Researcher: A tryptophan on a strand stands out at this site on the target, a DNA-binding protein. How does the starting minibinder, 93 residues long, sit around it?

Target: MGIVTREKLLQALDNIYGKKGMSRPDVEDLSDFVLSFFGYDDYVLDNVLSPAERDVFYNLEEYGILETYREEISILHGKVWRVNQWRYRKDKIDELASASADRKNETNIYDEIFKEM

Starting binder: GRRLRRVVIYYIRRFIKLLREFADLVSERGSSYDDEEVDNFIDMIFGFIDNLIDYLHEADDDDDEEYVERLMKAVEKFEEALENQYYKILRKQ

Here is the predicted structure of the unmutated complex.
Amino acid sequence: MGIVTREKLLQALDNIYGKKGMSRPDVEDLSDFVLSFFGYDDYVLDNVLSPAERDVFYNLEEYGILETYREEISILHGKVWRVNQWRYRKDKIDELASASADRKNETNIYDEIFKEM
Amino acid sequence: GRRLRRVVIYYIRRFIKLLREFADLVSERGSSYDDEEVDNFIDMIFGFIDNLIDYLHEADDDDDEEYVERLMKAVEKFEEALENQYYKILRKQ
Repeated sequence: MGIVTREKLLQALDNIYGKKGMSRPDVEDLSDFVLSFFGYDDYVLDNVLSPAERDVFYNLEEYGILETYREEISILHGKVWRVNQWRYRKDKIDELASASADRKNETNIYDEIFKEM
Repeated sequence: GRRLRRVVIYYIRRFIKLLREFADLVSERGSSYDDEEVDNFIDMIFGFIDNLIDYLHEADDDDDEEYVERLMKAVEKFEEALENQYYKILRKQ
């Protein structure tokens, strides 16, 4: 499991949101939105998100793209820094990016067949 | 906008890494350093990260390049202050 690239993320999101009717341009916008936080890294601190942006991240977590991780960093002298992170689920992203969109193709084939009937 | 967000996130990650490296150094050296000066160094980094987050949320999306330029100047000043505190800690051991 390597770096989450734009292409890989886009294909994974298309598999989820495209199947739910989101247009390709909107899926591309969602992919670019997520990458504006992660860049080439695997995590983002929760506190950089606005409430509206966090709602989007919760939806991505629901579909298995992202997961939350609470990190506690013991610094020194009893000081503890507690931070919630958002992390890619790379295994799920890889799985989704490799999946075909057979359902959309299957639907088109069936629609043409039934029109002839 | 998106450029400012990426720059802010980059510096937050950089300062978290610095904080971990500093904590490792102090832990390795035991109680060689002045506790108050060590705490101040840590508090400076946490405070600046909070300021970066506030700056990101207050910024106008239409002026992204101007906000980035101002941010980089603020980081430069902070890094000078942080370096001075670091050497203050080293000189007091």

Modeller: All structures and binding outcomes here are computed from a model's assessment of the interface, not measured. That tryptophan, target Trp81, forms a hydrophobic surface with target Leu45, Ile73 and Ile75, met by binder Ile16, Ile42 and Phe46. The binder's first helix pairs Arg5, Arg13 and Arg20 with target Glu53, Asp41 and Glu71, respectively. Its second helix reaches from target His77 to target Asn47.

Researcher: What does Ala23Val do in the binder's first helix?

Modeller: Predicted affinity is higher, and this mutant becomes the working design. Alanine only grazes target Ile75 and Leu76, whereas valine rests against Ile75, plausibly burying more hydrophobic surface. The gain comes even though binder Leu19, Val38 and Asp39 lose contacts with target Ile75, His77 and Lys79, respectively.

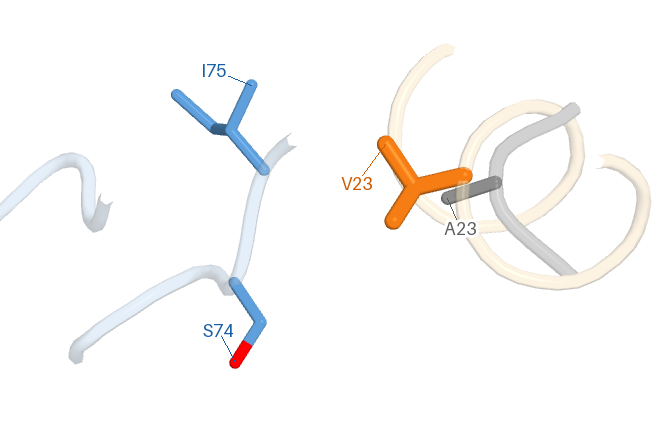
Ala23Val beside target Ser74 and Ile75, with the old side chain gray, the new one orange and target residues blue. Only one of the repeated predictions is pictured each time, with dashes for its possible hydrogen bonds; the description keeps to bonds found in a majority of the models.

Researcher: And Val23Asn with His57Ala?

Modeller: Predicted affinity is much lower, so neither stays. Binder Asn23 still meets target Ile75 and adds hydrogen bonds to the target backbone at Ser74 and Leu76. On the second helix, Ala57 loses histidine's hydrogen bond to the target Asn47 backbone and its contact with Val48. That loss or the cost of burying a polar amide could be responsible; the pair cannot separate them.

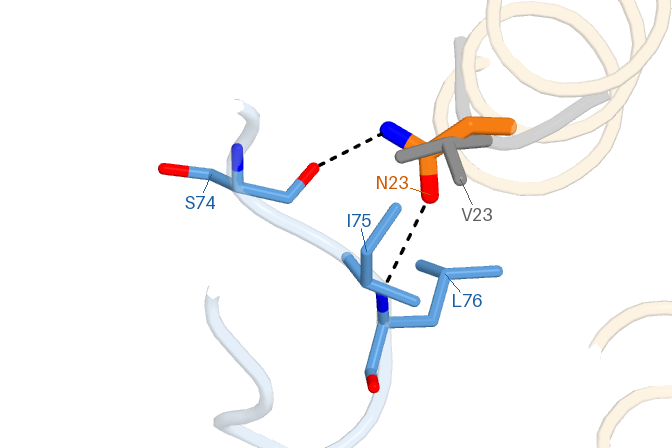
Val23Asn with target Ser74, Ile75 and Leu76.

Researcher: How does Ile16Asn fare, midway along the first helix?

Modeller: It gives far lower predicted affinity. Isoleucine lies against target Leu45 and Trp81, but the mutant cannot be placed reliably, so its contacts are unknown. A polar amide is probably a poor partner for that oily patch.

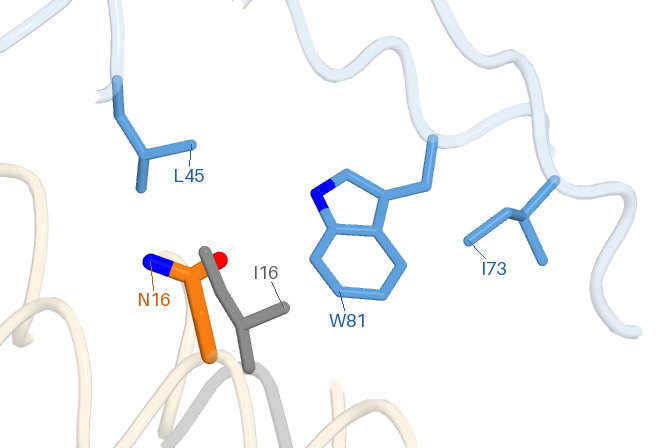
The Ile16Asn site with target Leu45, Ile73 and Trp81.

Researcher: What about Ile12Leu, a turn earlier?

Modeller: Predicted affinity is sharply lower. Isoleucine just brushes target Leu45 and Val48, while leucine presses on Leu45. Binder Leu56 gains target Val48, but binder Arg2 and Arg6 lose target Asp32 and Ser36. The different branching may nudge the helix, though the contacts hardly explain so large a drop.

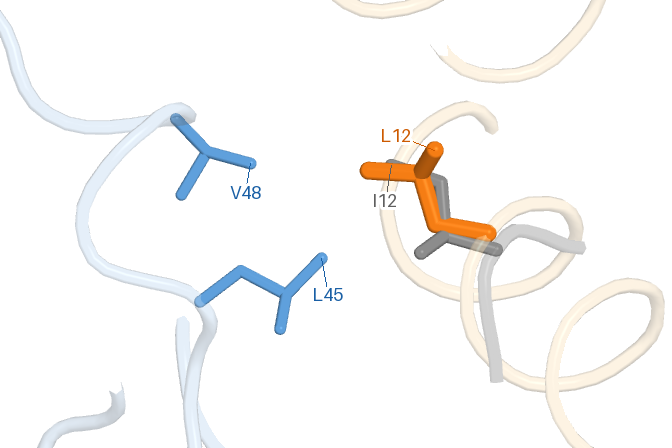
Ile12Leu near target Leu45 and Val48.

Researcher: What happens with Ile16Thr?

Modeller: Predicted affinity is lower. Threonine keeps the contacts with target Leu45 and Trp81, and binder Leu19 also reaches that tryptophan. Threonine branches like isoleucine but is smaller and carries a hydroxyl, so together with asparagine it suggests that this position prefers a fully hydrophobic side chain.

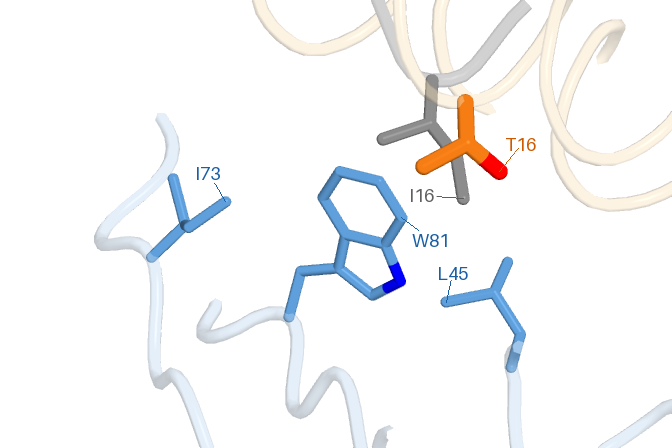
Ile16Thr among target Leu45, Ile73 and Trp81.

Researcher: And Ile53Val, on the second helix?

Modeller: This mutant has lower predicted affinity. Valine still touches target Asn47, with one carbon fewer to bury. Elsewhere, binder Arg13 gains a hydrogen bond to the target Phe38 backbone, while binder Arg2 and Arg20 lose their packing against target Asp32 and Ile73. The shorter side chain may alter how the binder sits.

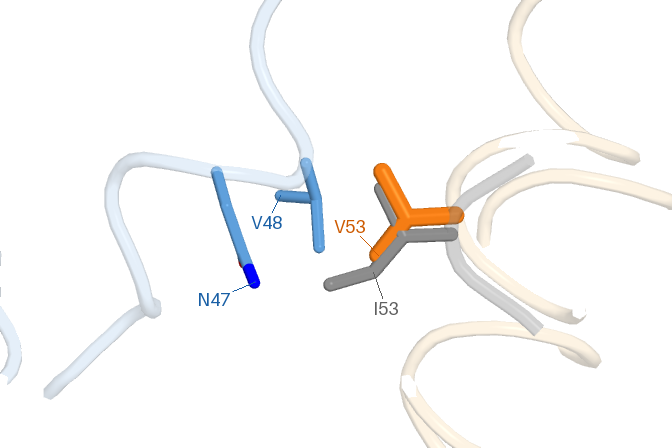
Ile53Val beside target Asn47 and Val48.

Researcher: What comes of combining Ile12Tyr and Ile16Val?

Modeller: Much lower predicted affinity. Binder Tyr12 turns a glancing contact into packing against target Leu45, Asn47 and Val48, with a hydrogen bond to Asn47. Binder Val16 keeps target Trp81 but loses Leu45. Crowding at 12 or a gap at 16 could each contribute; added contacts do not guarantee a better fit.

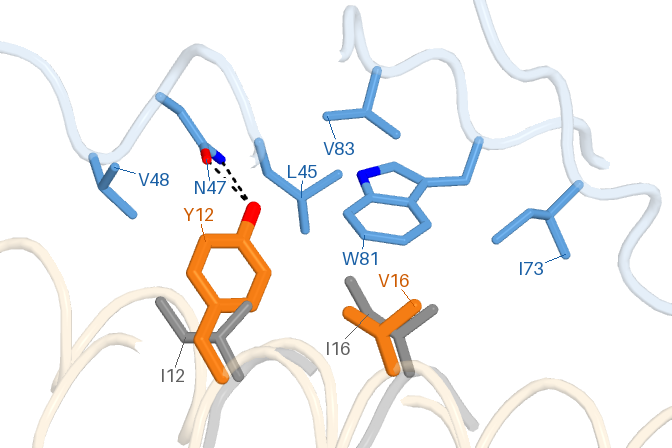
Ile12Tyr and Ile16Val with target Leu45, Asn47, Val48 and Trp81.

Researcher: How about Arg13Lys with Phe46Met?

Modeller: Predicted affinity is far lower, and no dependable bound arrangement emerges. In the working design, binder Arg13 forms a salt bridge with target Asp41 and hydrogen bonds to the target backbone at Phe37 and Tyr43, while binder Phe46 leans on target Ile75 and Trp81. Lysine lacks arginine's spread of hydrogen-bond donors and methionine lacks the ring, so either edit might be responsible.

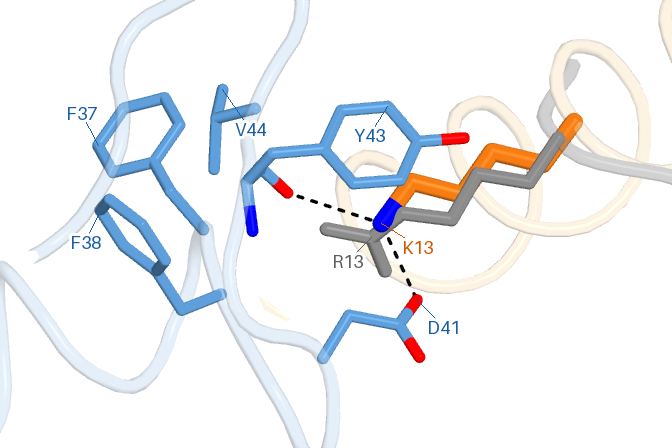
The Arg13Lys site with target Phe37, Phe38, Asp41 and Tyr43.

Researcher: What does Arg20Asp do in the first helix?

Modeller: It makes predicted affinity much lower. Arginine pairs with target Glu71 and lies along Ile73; aspartate holds no lasting contact. A short acid probably cannot reach and may be repelled by the glutamate. New contacts from binder Asp39 and Asp43 to target His77 and Lys79 do not compensate.

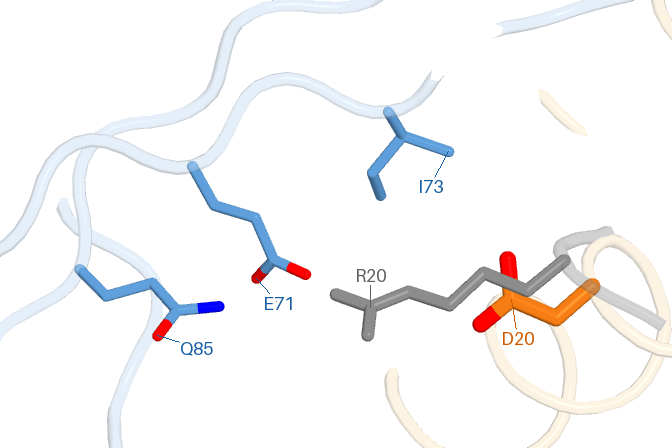
Arg20Asp near target Glu71, Ile73 and Gln85.

Researcher: And Arg5Leu, near the start of that helix?

Modeller: Predicted affinity is far lower, so the working design still carries only Ala23Val. Leucine keeps target Phe37 but gives up the hydrogen bond to target Ser36 and the salt bridge to Glu53. Binder Arg2 takes over both, yet loses its packing against target Asp32 and Ser36, and binder Arg6 leaves that serine too. Those polar partners seem better served from position 5.

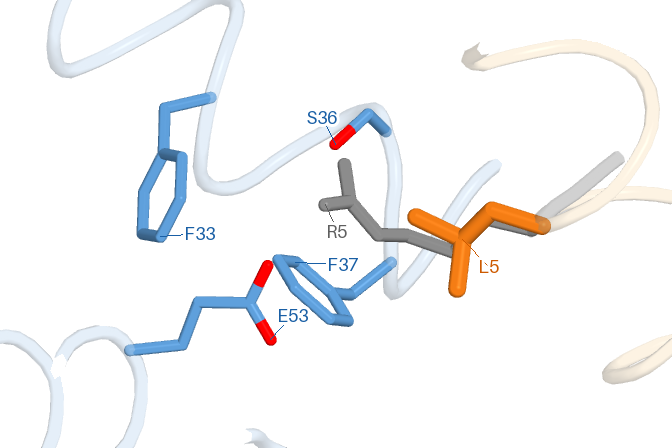
Arg5Leu with target Ser36, Phe37 and Glu53.

Researcher: What about Ser27Arg, at the other end?

Modeller: Predicted affinity is higher, and the edit joins the working design. Serine has no consistent partner, whereas arginine lies against target Ser74 and hydrogen-bonds to the target backbone at Ser74 and Ile75. Its length probably brings backbone carbonyls within reach.

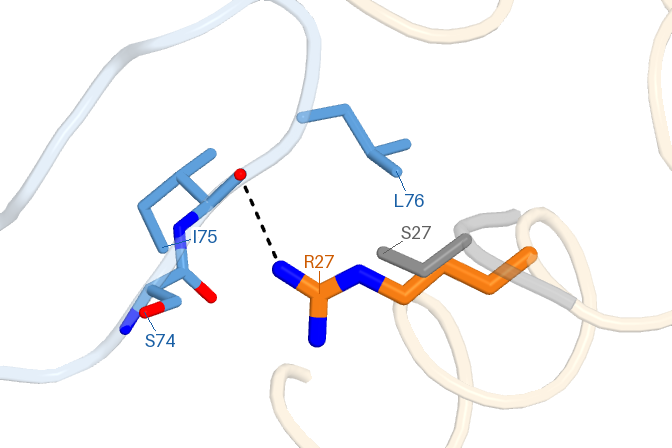
Ser27Arg beside target Ser74, Ile75 and Leu76.

Researcher: How does Asp35Glu fare, early in the second helix?

Modeller: Predicted affinity comes out lower. Either acid touches and hydrogen-bonds to target His77. Binder Ile9 gains target Val44, but hydrogen bonds disappear between binder Asp39 and target His77, and between binder Arg13 and the target Phe37 backbone. Fitting the longer acid may disturb those bonds.

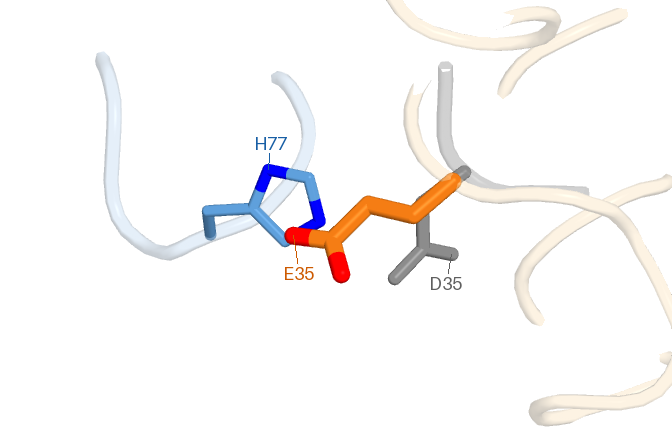
Asp35Glu next to target His77.

Researcher: And Ile12Ser together with Ile16Leu?

Modeller: The pair gives higher predicted affinity and enters the working design. The binder shifts on the target: its Ser12 only skims target Leu45, and position 16 trades target Leu45 and Trp81 for Tyr43 and Val83. Binder Ile9 gains target Val44, and binder Val23 gains target Ile73. Meanwhile, binder Arg2 loses target Asp29, Phe33 and Ser36, and binder Arg20 nears the like charge of target Arg87. A small residue at 12 may let leucine settle into its new place, but neither edit can be credited alone.

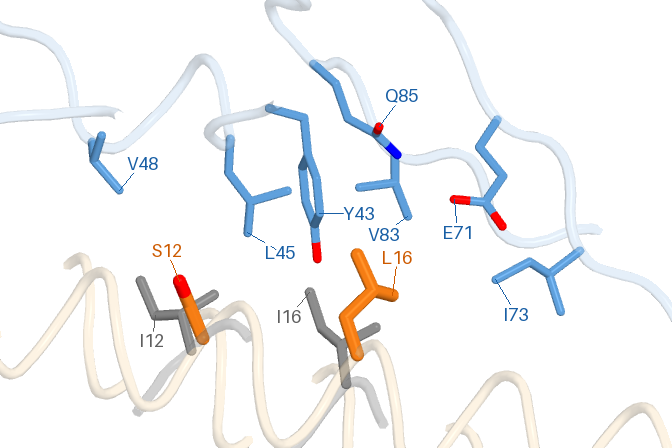
Ile12Ser and Ile16Leu with target Tyr43, Leu45, Val48 and Val83.

Researcher: From there, what does Ser12Lys do?

Modeller: Predicted affinity is much lower. Serine makes only faint contact with target Leu45, and the lysine mutant has no trustworthy placement to inspect. A long, charged side chain plausibly fits badly beside that hydrophobic residue.

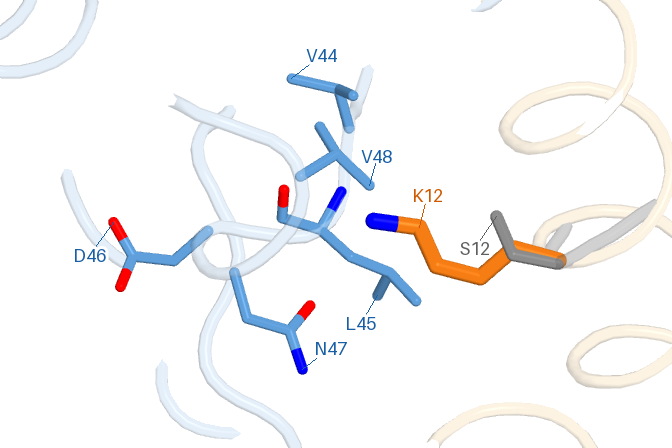
Ser12Lys laid onto the earlier design's pose, near target Leu45, Asp46, Asn47 and Val48.

Researcher: What about Asp39Phe with Asp50Asn, both on the second helix?

Modeller: Predicted affinity is about the same, and neither is kept. Binder Asp39 touches target Trp81, while phenylalanine also covers target Ile75, Leu76 and His77. Binder position 50 scarcely reaches target Asn47 as either acid or amide. The contacts do not explain why broader packing brings no gain.

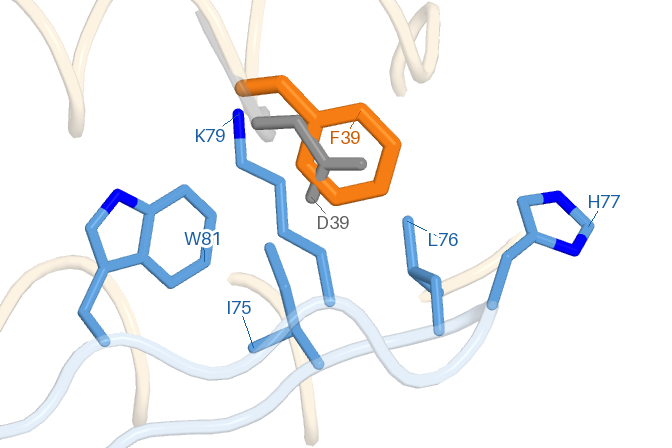
Asp39Phe among target Ile75, Leu76, His77 and Trp81.

Researcher: How does Asp35Glu behave in this working design?

Modeller: Predicted affinity is essentially unchanged, so aspartate stays. It now only brushes target His77, and glutamate grazes target Leu76 and His77. The shift seems to have moved this position to the fringe, which could explain why the same edit no longer carries a cost.

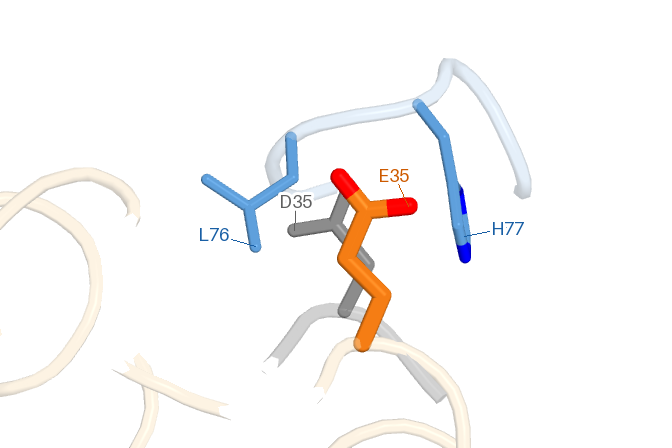
Asp35Glu near target Leu76 and His77.

Researcher: And Arg13Tyr, in the first helix?

Modeller: This mutant has far lower predicted affinity. Tyrosine keeps contact with target Tyr43 but loses the salt bridge to target Asp41 and the hydrogen bonds to the target backbone at Phe38 and Tyr43. Binder Leu19 gains target Ile73, while binder Ile9 and His57 lose target Val44 and Val48. A ring apparently cannot replace arginine's polar network.

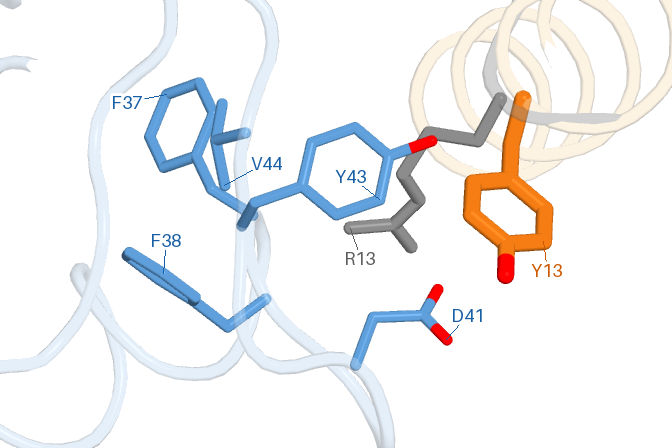
Arg13Tyr with target Phe38, Asp41, Tyr43 and Val44.

Researcher: What happens when Asp35Glu and Asp39Phe come together?

Modeller: Predicted affinity stays roughly level, and the working design stands. Binder position 35 goes from skimming target His77 to resting on Leu76. Binder Phe39 adds target Ile75 and Leu76 to the Trp81 contact, and binder Val38 also meets that leucine. Extra coverage of this loop seems to be worth little.

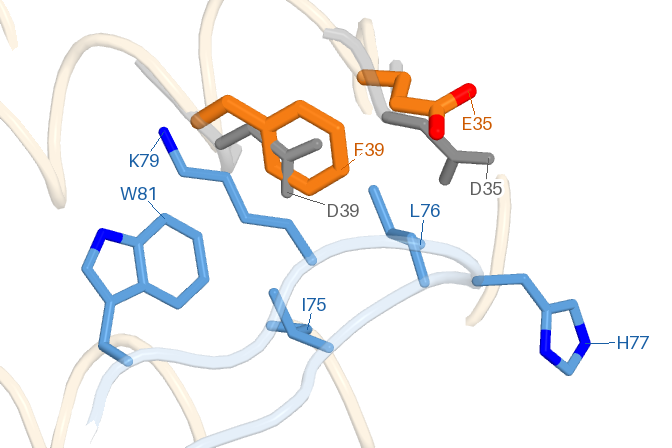
Asp35Glu and Asp39Phe beside target Ile75, Leu76, His77 and Trp81.

Researcher: And Asp39Phe alone?

Modeller: There is no appreciable change in predicted affinity, so it is not carried forward. Phenylalanine again extends from target Trp81 to Ile75 and Leu76, which binder Arg27 and Val38, respectively, also gain. This argues against the earlier partner edits having hidden a benefit from the ring.

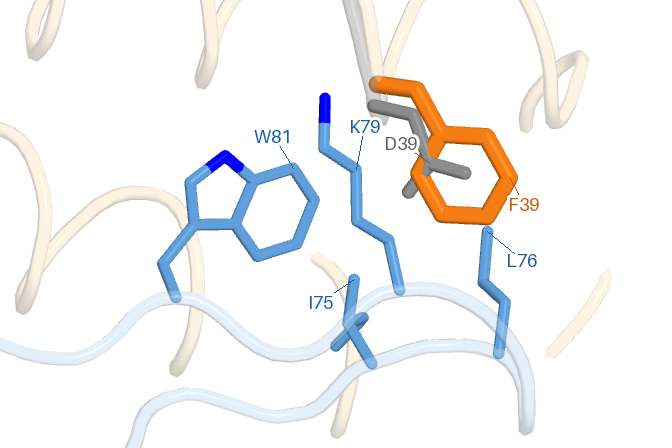
Asp39Phe with target Ile75, Leu76, Lys79 and Trp81.

Researcher: Which design is best overall?

Modeller: The one carrying Ile12Ser, Ile16Leu, Ala23Val and Ser27Arg. Its predicted affinity is far higher than the starting binder's, and its interface is modelled with confidence.

Final binder: GRRLRRVVIYYSRRFLKLLREFVDLVRERGSSYDDEEVDNFIDMIFGFIDNLIDYLHEADDDDDEEYVERLMKAVEKFEEALENQYYKILRKQ

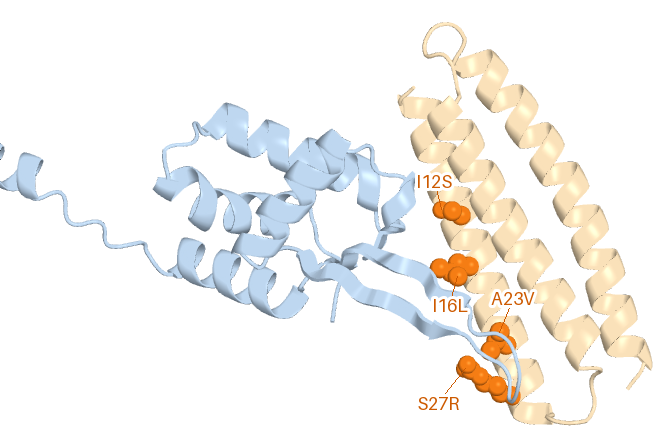
The whole final complex, with the target pale blue, the binder pale orange and side chains that differ from the start as orange spheres.

Researcher: So what does this target want from a binder?

Modeller: The predictions favor a first helix that mixes arginines with hydrophobic side chains. Binder Arg5, Arg13 and Arg20 pair with target Glu53, Asp41 and Glu71, and binder Arg13 and Arg27 hydrogen-bond to the target backbone. Between them, binder Ile9 meets target Phe37, Val44 and Val48, and binder Val23 meets target Ile73 and Ile75. Binder Leu16, accompanied by a small serine at 12, covers target Tyr43 and Val83.

On the second helix, binder Ile42 and Phe46 sit against target Trp81, binder Asp43 pairs with target Lys79, and binder Ile53 and His57 hold target Asn47 and Val48. Of these, only Ile53 is probed alone, and it is favored over valine.

The predictions disfavor giving up the binder's arginines at 5, 13 or 20, putting polar side chains at 16, and placing leucine or lysine at 12. In the final arrangement, they show no reward for extra packing from binder positions 35 and 39.